# Substitutions in a nanobody against Cu-Zn superoxide dismutase

The starting design is a nanobody (VHH), a single antibody domain whose loops CDR1, CDR2 and CDR3 form its usual binding surface. It has no settled position on its target, superoxide dismutase [Cu-Zn], so none of its modelled contacts can be relied on. All structures and outcomes here are computed rather than measured, with each effect judged by comparing predicted interfaces.

Target sequence: MTFSRLLIAALMLASMPAMAAEKVVAVRAISEAGSGKIIGIIKLSDSEQGLVIAPDLAELPPGQRGFHIHENPNCDALEKDGKKVAGLGAGGHYDPARSSRHEGPSGAGHSGDLPALAVAADGSADQPVVASRLKLADVINRAIVIHAGSDNYSDNPLPLGGGGARIACGIIE

Starting design: QLQLVESGGGLVQAGGSMRLSCAASRNVATMFMGWHRQAPGKQRELVAKILEQWTRYADSVKGRFTISRDNTKNTVYLQMNSLKVEDTAVYYCAATELVIGKTYWGQGTQVTVSS

Predicted starting complex, target first:
């Protein structure tokens, strides 16, 4: 049928993989007072191996930091038990399968659990990681959050890998 | 459409200083702005970038170059101090829209550092 040939030609003319090649997320320091100043950016792009996450950040605590996609596009502090909690508006780790487990980037738990963020001694983070269970489309309208603690990729001995407080957040629009 | 026009380039002796300006045709306050350079026979490389107060520099220019912006004039600057012969290049201004990632480029301005 002539429609099939036109559709094939239109698809070939719509070869714009560069339109979805990269998204740039501004990342802000956060506290119980809300969002603060920008500490850098994170670039997100698809690859054959999954979602490539390329940070260019500063002013973070050195070491391995908990690093997760959170479900809501909201970095606001919210009240819990009478106290303002930094970044609580982002909700929990992105978990579309409702696994309710923190099992790291290669496990069967939260899809939003990323390889931990490596922060150099000078407070910078510029080492890309790959989230093999995610694509860029999965994380649109979510938040990317950096935690004060590390991540042992387990709910033991501490829940959610031991990341604890949320210290930086960016909205993925 | 966004147009970027660089100015301030020219000839300068090694050890000298020079300031480049990049005038934007509209408001760029929320855009990711930067300077890149391309020396003869080399690939274009990032020199410096700025988003709000956040700045980043190539290792080769840290401590010598300063990027800044004046949003009331829609202008980005590159202050270049302690210039070296290897800083000789065409310098390009760039602006990137964060959400869609589209980058706009200026035409470039030549900087030549003589020994």
């Amino acid at each position: 049928m002539t429609f099939s040939r036109l559709l094939i030609a239109a698809l070939m003319l719509a070869s714009m993989p560069a339109m979805a090649a990269e998204k740039v997320v501004a990342v802000r320091a956060i506290s119980e007072a809300g969002s603060g100043k920008i500490i850098g950016i994170i670039k997100l792009s698809d690859s054959e191996q999954g979602l490539v996450i390329a940070p260019d950040l500063a002013e973070l605590p050195p070491g391995q930091r908990g690093f997760h996609i959170h479900e809501n596009p909201n970095c606001d502090a919210l009240e819990k038990d009478g106290k303002k909690v930094a970044g609580l508006g982002a909700g929990g780790h992105y978990d579309p399968a409702r696994s309710s487990r923190h099992e790291g980037p290669s496990g069967a738990g939260h899809s939003g659990d990323l390889p931990a963020l490596a922060v150099a001694a000078d407070g910078s983070a510029d080492q890309p990681v790959v989230a093999s269970r995610l694509k860029l489309a999965d994380v649109i309208n979510r938040a990317i959050v950096i935690h004060a603690g590390s991540d042992n990729y387990s709910d033991n001995p501490l829940p959610l890998g031991g990341g604890g407080a949320r210290i930086a957040c960016g909205i993925i629009e | 459409q966004l147009q970027l026009v660089e100015s301030g380039g020219g000839l300068v002796q090694a050890g000298g200083s020079m300031r480049l300006s990049c005038a934007a045709s509209r408001n760029v306050a929320t855009m990711f702005m930067g300077w890149h350079r391309q020396a003869p026979g080399k690939q274009r490389e990032l020199v410096a970038k700025i988003l709000e107060q956040w700045t980043r520099y190539a290792d080769s220019v840290k401590g010598r170059f300063t990027i800044s912006r004046d949003n009331t004039k829609n202008t980005v600057y590159l202050q270049m101090n302690s210039l070296k012969v290897e800083d000789t290049a065409v310098y390009y201004c760039a602006a990137t829209e964060l959400v869609i990632g589209k980058t706009y480029w200026g035409q470039g301005t030549q900087v030549t550092v003589s020994s």

Residues are numbered sequentially along each chain, without an antibody numbering scheme. Each candidate carries one substitution and is compared with the template, meaning the best design up to that point.

## Leucine 98 to valine

Changing leucine 98 to valine in the binder's CDR3 lowers predicted affinity. Valine is shorter than leucine and branches closer to the backbone, which reduces its reach and restricts the loop. Neither design has a dependable placement on the target, however, so contacts cannot explain the result. The template keeps Leu98.

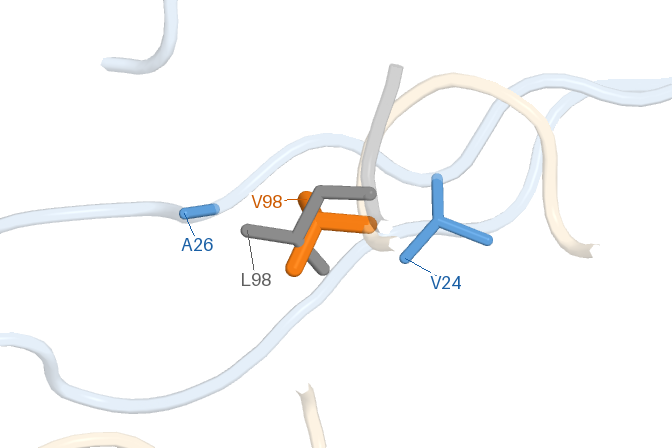
Leucine 98 to valine, with the old side chain in gray, the new one in orange and target residues Val24 and Ala26 in blue. Dashes in these pictures mark polar contacts in a single prediction; the text counts only contacts that most of the models share.

## Leucine 98 to glycine

A candidate that takes leucine 98 to glycine is also expected to be a weaker binder than the template. Glycine removes the side chain and makes the backbone more flexible. The complex remains uncertain, so lost hydrophobic surface and a looser loop are only possible causes.

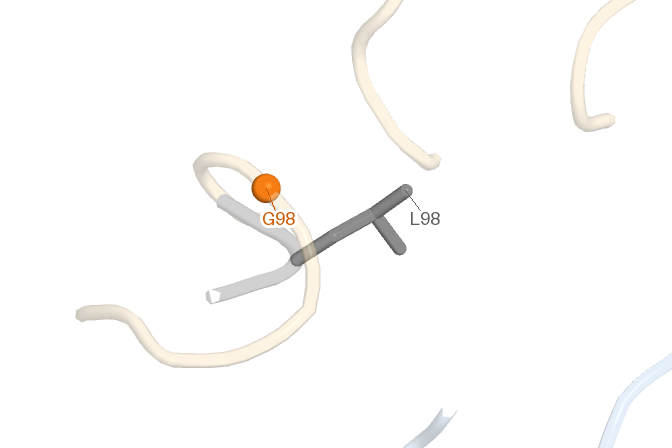
Leucine 98 to glycine, with the old binder laid onto the new pose and no target residue near enough to be drawn.

## Arginine 56 to methionine

In CDR2, the substitution of arginine 56 to methionine gives lower predicted affinity. Methionine is long and flexible like arginine, but lacks its positive charge and hydrogen-bond donors. With the binder still not reliably placed, no particular lost interaction can be identified, and Arg56 stays.

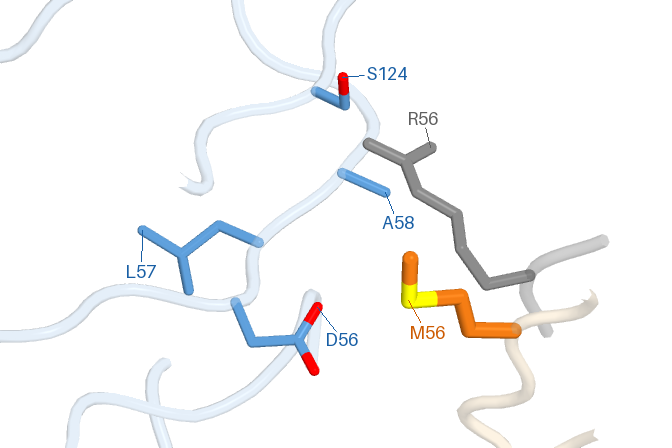
Arginine 56 to methionine, shown with target residues Asp56, Leu57, Ala58 and Ser124.

## Leucine 51 to tryptophan

Predicted affinity is lower when CDR2 leucine 51 is changed to tryptophan. A rigid double ring needs much more room than leucine and may be hard to accommodate, although the structures are too uncertain to show this. The template is unchanged.

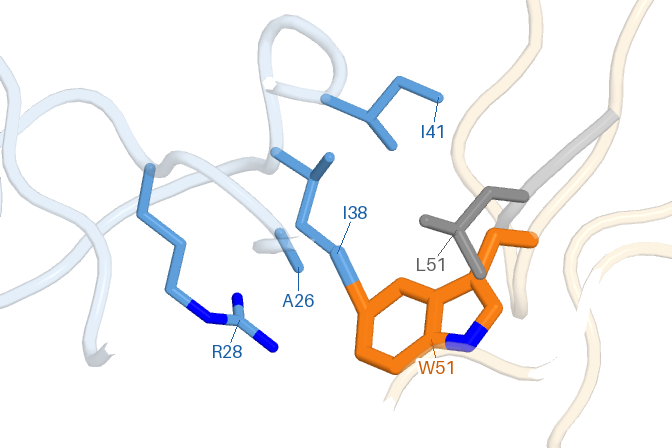
Leucine 51 to tryptophan, shown with target residues Ala26, Arg28, Ile38 and Ile41.

## Glutamate 52 to aspartate

Shortening CDR2 glutamate 52 to aspartate is expected to make a weaker binder. Both residues are negatively charged, which suggests that reach or geometry matters at this position. Neither design settles into a trustworthy pose in which to check that idea, and Glu52 is retained.

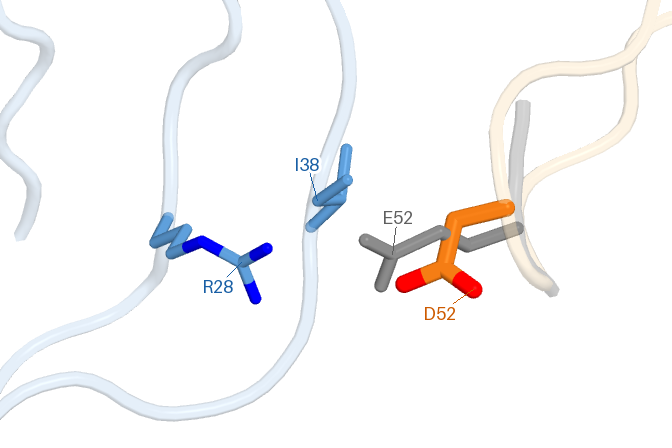
Glutamate 52 to aspartate, shown with Arg28 and Ile38 of the target.

## Phenylalanine 32 to leucine

Changing phenylalanine 32 to leucine in CDR1 makes predicted affinity much higher. The template has no clear placement, whereas this candidate adopts a defined one, with Leu32 only grazing the target's Val24 and Ile41.

Such light contact hardly explains so large an effect. One plausible reading is that the phenylalanine ring obstructs the approach to the target's strands, or distorts the neighbouring binder loops, while leucine supplies hydrophobic character in less space. This candidate becomes the template.

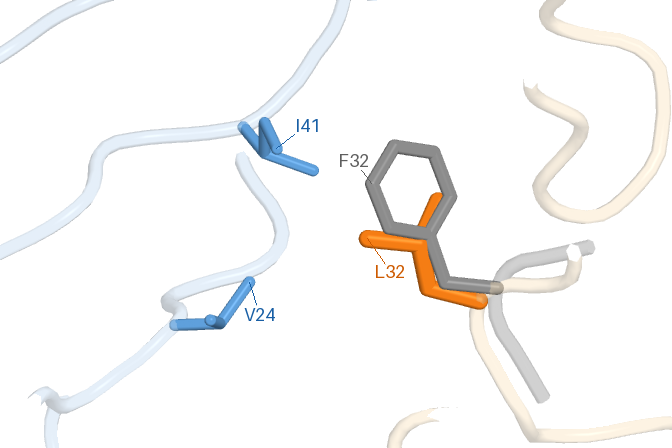
Phenylalanine 32 to leucine, shown with Val24 and Ile41 of the target.

## Valine 99 to proline

With CDR3 valine 99 changed to proline, the candidate is expected to be a stronger binder. Val99 makes a hydrogen bond from its backbone to the target's Lys23 and rests against the target's Glu173. Pro99 keeps the Glu173 contact and instead forms a backbone-to-backbone hydrogen bond with Val24, in a target strand.

Proline has no amide hydrogen to donate, but its carbonyl can accept a hydrogen bond. Its ring also restricts the backbone, and may hold CDR3 in a shape suited to pairing with the strand. Pro99 is carried forward alongside Leu32.

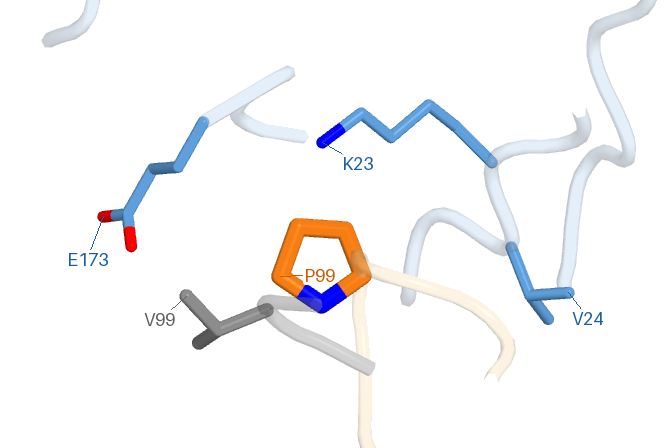
Valine 99 to proline, shown with target residues Lys23, Val24 and Glu173.

## Leucine 51 to isoleucine

The substitution of leucine 51 to isoleucine in CDR2 lowers predicted affinity. Either side chain lies against the target's Ile38, and the differences appear elsewhere. Binder Leu98 gains contact with target Ala26, but binder Gln53 loses both its packing against target Lys37 and its hydrogen bond to the Ile38 backbone.

Leucine and isoleucine are isomers, so shape is the likely cause: moving the branch toward the backbone may shift CDR2 enough to disengage a neighbour. Leu51 remains in the template.

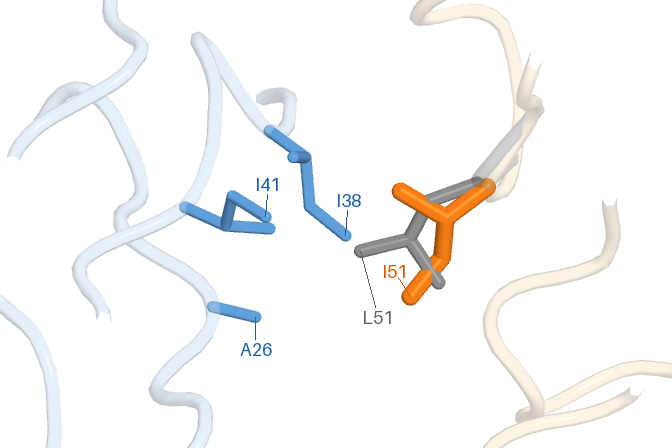
Leucine 51 to isoleucine, shown with target residues Ala26, Ile38 and Ile41.

## Glycine 101 to alanine

Predicted affinity is higher when CDR3 glycine 101 is changed to alanine. Gly101 only brushes the target's Glu22 and Val24, while Ala101 sits firmly against Glu22. The added methyl group probably fills a small gap, and it may also steady the loop, since alanine allows fewer backbone conformations than glycine. The template now carries Leu32, Pro99 and Ala101.

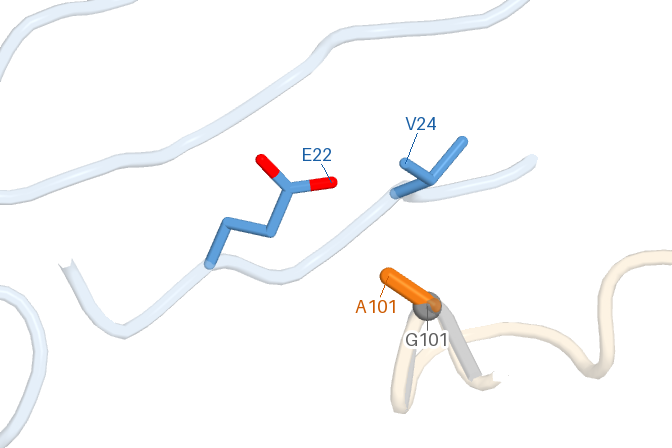
Glycine 101 to alanine, shown with Glu22 and Val24 of the target.

## Alanine 101 to tryptophan

Enlarging alanine 101 to tryptophan is expected to give a much weaker binder. Trp101 keeps the contact with target Glu22 and adds packing against target Val24, so the contacts alone do not account for the drop. A space that suits a methyl group may admit an indole ring only with strain. Touching more of the target need not mean fitting it better, and Ala101 stays.

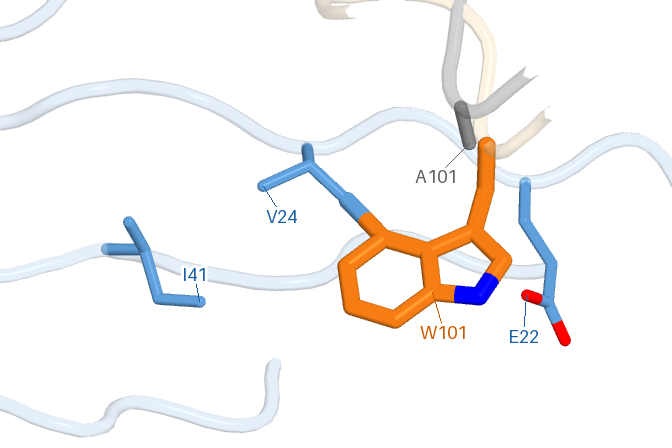
Alanine 101 to tryptophan, shown with target residues Glu22, Val24 and Ile41.

## Tryptophan 54 to tyrosine

In CDR2, taking tryptophan 54 to tyrosine lowers predicted affinity. Trp54 spreads across the target's Ile38, Ile39, Gly40, Ile41 and Asp56, and makes a hydrogen bond to the backbone of Ile39. Tyr54 still covers Ile38 through Gly40, but loses Ile41 and the bond to Ile39. It forms hydrogen bonds with the side chain and backbone of target Asp56 instead.

Because glycine has no side chain, a strand offers an open patch at that spot for a broad, flat ring. The new polar bonds apparently do not make up for tryptophan's fit over this patch. The template keeps Trp54.

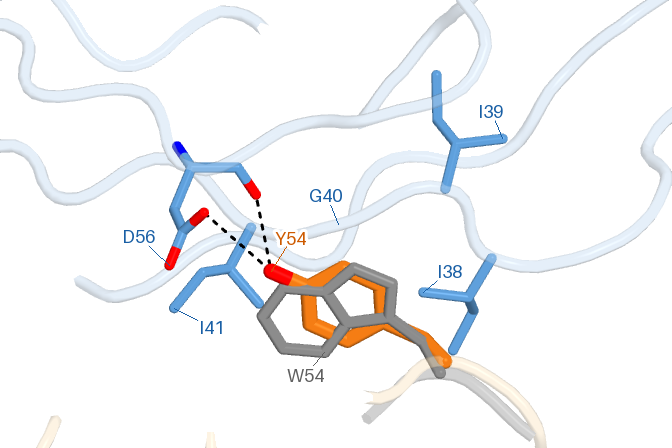
Tryptophan 54 to tyrosine, shown with target residues Ile38, Ile39, Gly40, Ile41 and Asp56.

## Leucine 98 to proline

A weaker binder is expected from changing CDR3 leucine 98 to proline. Both residues lean on the target's Val24, but the neighbouring Pro99 loses the packing against target Lys23 that it has in the current template. Consecutive prolines make a stiff segment, which may follow the target strand less closely. The restraint that seems helpful at position 99 does not transfer next door, and Leu98 is retained.

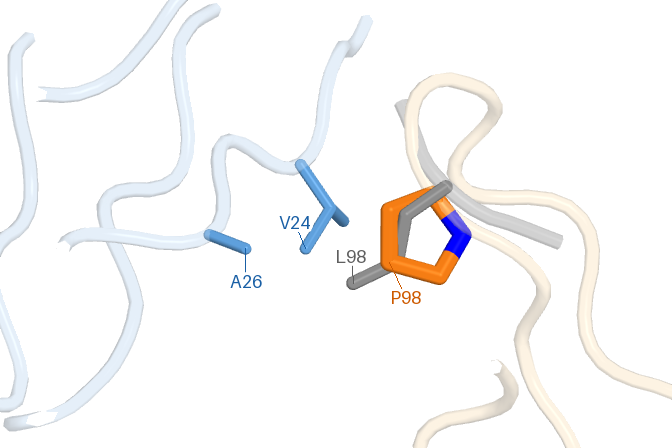
Leucine 98 to proline, shown with Val24 and Ala26 of the target.

## Tryptophan 54 to isoleucine

Predicted affinity is far lower with CDR2 tryptophan 54 changed to isoleucine. Ile54 reaches only Ile38 and Ile39 on the target, giving up Gly40, Ile41, Asp56 and the hydrogen bond to the Ile39 backbone. The effects extend to CDR3, where Pro99 loses target Lys23 and Ala101 exchanges target Glu22 for Val24.

Hydrophobicity alone seems insufficient here. Tyrosine preserves a flat ring and costs less, which suggests that a broad aromatic surface at position 54 helps seat the whole binder. Trp54 stays.

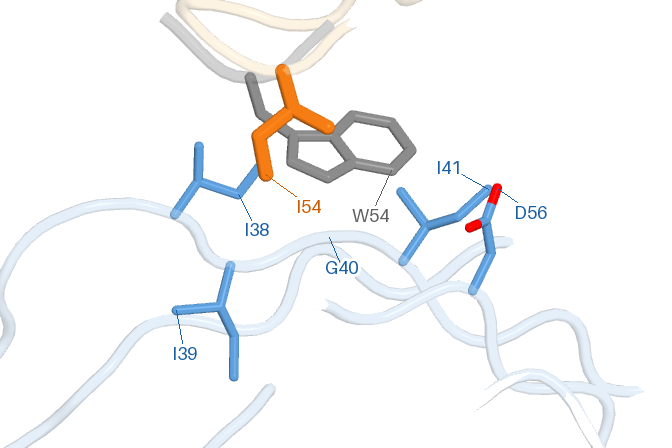
Tryptophan 54 to isoleucine, shown with the target's Ile38 through Ile41 and Asp56.

## Proline 99 to phenylalanine

The candidate that changes CDR3 proline 99 to phenylalanine is expected to be a weaker binder. Pro99 lies against the target's Lys23 and Glu173 and pairs with the backbone of Val24. Phe99 keeps the Glu173 contact, but has a backbone hydrogen bond to Lys23 in place of the other interactions. Binder Ala101 also loses its packing against target Glu22.

Phenylalanine thus repeats the pattern seen with valine, supporting the idea that proline contributes mainly through backbone shape. The template keeps Pro99.

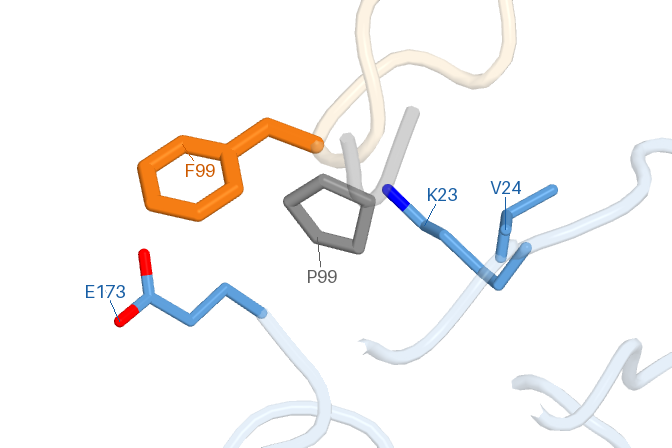
Proline 99 to phenylalanine, shown with Lys23, Val24 and Glu173 of the target.

## Glutamate 52 to methionine

Changing CDR2 glutamate 52 to methionine results in lower predicted affinity. Glu52 forms a salt bridge with the target's Arg28 while resting on its Ile38. Uncharged methionine preserves the packing but cannot make the salt bridge, and binder Gln53 loses its contact with target Lys37.

Together with the aspartate result, obtained on an earlier and poorly placed template, this suggests that the position needs both a negative charge and enough length to deliver it. Glu52 remains.

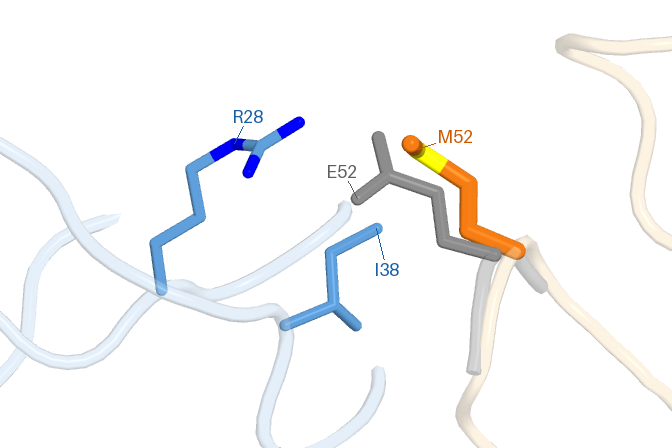
Glutamate 52 to methionine, shown with target residues Arg28 and Ile38.

## Leucine 51 to phenylalanine

With CDR2 leucine 51 changed to phenylalanine, a much weaker binder is expected. Phe51 keeps leucine's contact with target Ile38 and also reaches target Ala26, so no lost contact explains the outcome. The ring may crowd the interface or force an awkward loop shape. Tryptophan, isoleucine and phenylalanine all fall short of leucine, pointing to a site sensitive to both size and branching. The template is unchanged.

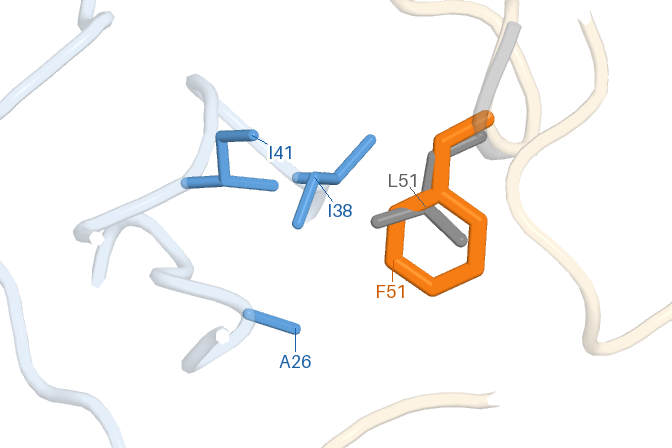
Leucine 51 to phenylalanine, shown with Ala26, Ile38 and Ile41 of the target.

## The resulting design

The best design overall combines phenylalanine 32 to leucine, valine 99 to proline and glycine 101 to alanine. Its predicted affinity is much higher than that of the starting design, and its interface is modelled with confidence.

Final design: QLQLVESGGGLVQAGGSMRLSCAASRNVATMLMGWHRQAPGKQRELVAKILEQWTRYADSVKGRFTISRDNTKNTVYLQMNSLKVEDTAVYYCAATELPIAKTYWGQGTQVTVSS

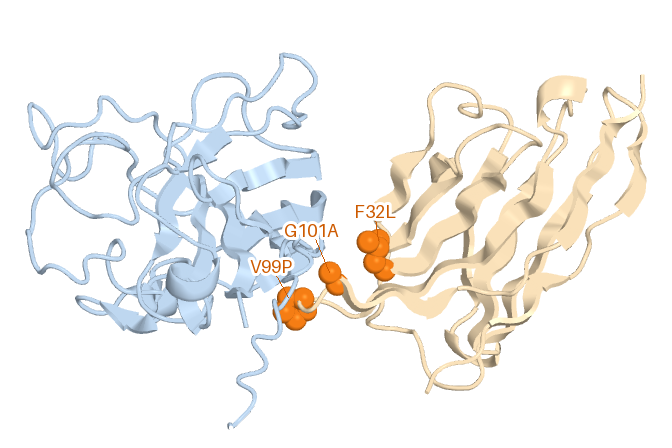
The whole final complex, with the target in pale blue, the binder in pale orange and the side chains that differ from the start as orange spheres.

## What this target wants from a binder

The predictions favor a binder that covers a surface made mostly of strands, using CDR2 and CDR3. In CDR2, they favor tryptophan at position 54, lying across the target's Ile38 through Ile41 and bonding to its backbone, and leucine at position 51, against target Ile38. Binder Gln53 adds packing against target Lys37 and a hydrogen bond to the Ile38 backbone. Complementary charges flank this patch: binder Glu52 pairs with target Arg28, while binder Lys49 and Arg56 pair with target Asp56. The roles of Lys49 and Gln53 rest on modelled contacts alone, since neither is varied.

In CDR3, the predictions favor leucine at position 98 against target Val24, proline at 99 for backbone pairing with that same residue, and a small alanine at 101 against target Glu22. In CDR1, leucine is strongly preferred to phenylalanine at position 32, despite its slight contact with the target.

The choices to avoid, by these predictions, are aromatic side chains at binder positions 32, 51, 99 and 101, a smaller residue at 54 or 98, altered branching at 51, a shorter acid at 52, and loss of charge at 52 or 56. Among the positions varied, a large ring is favored only at 54, where it can lie along the target strand.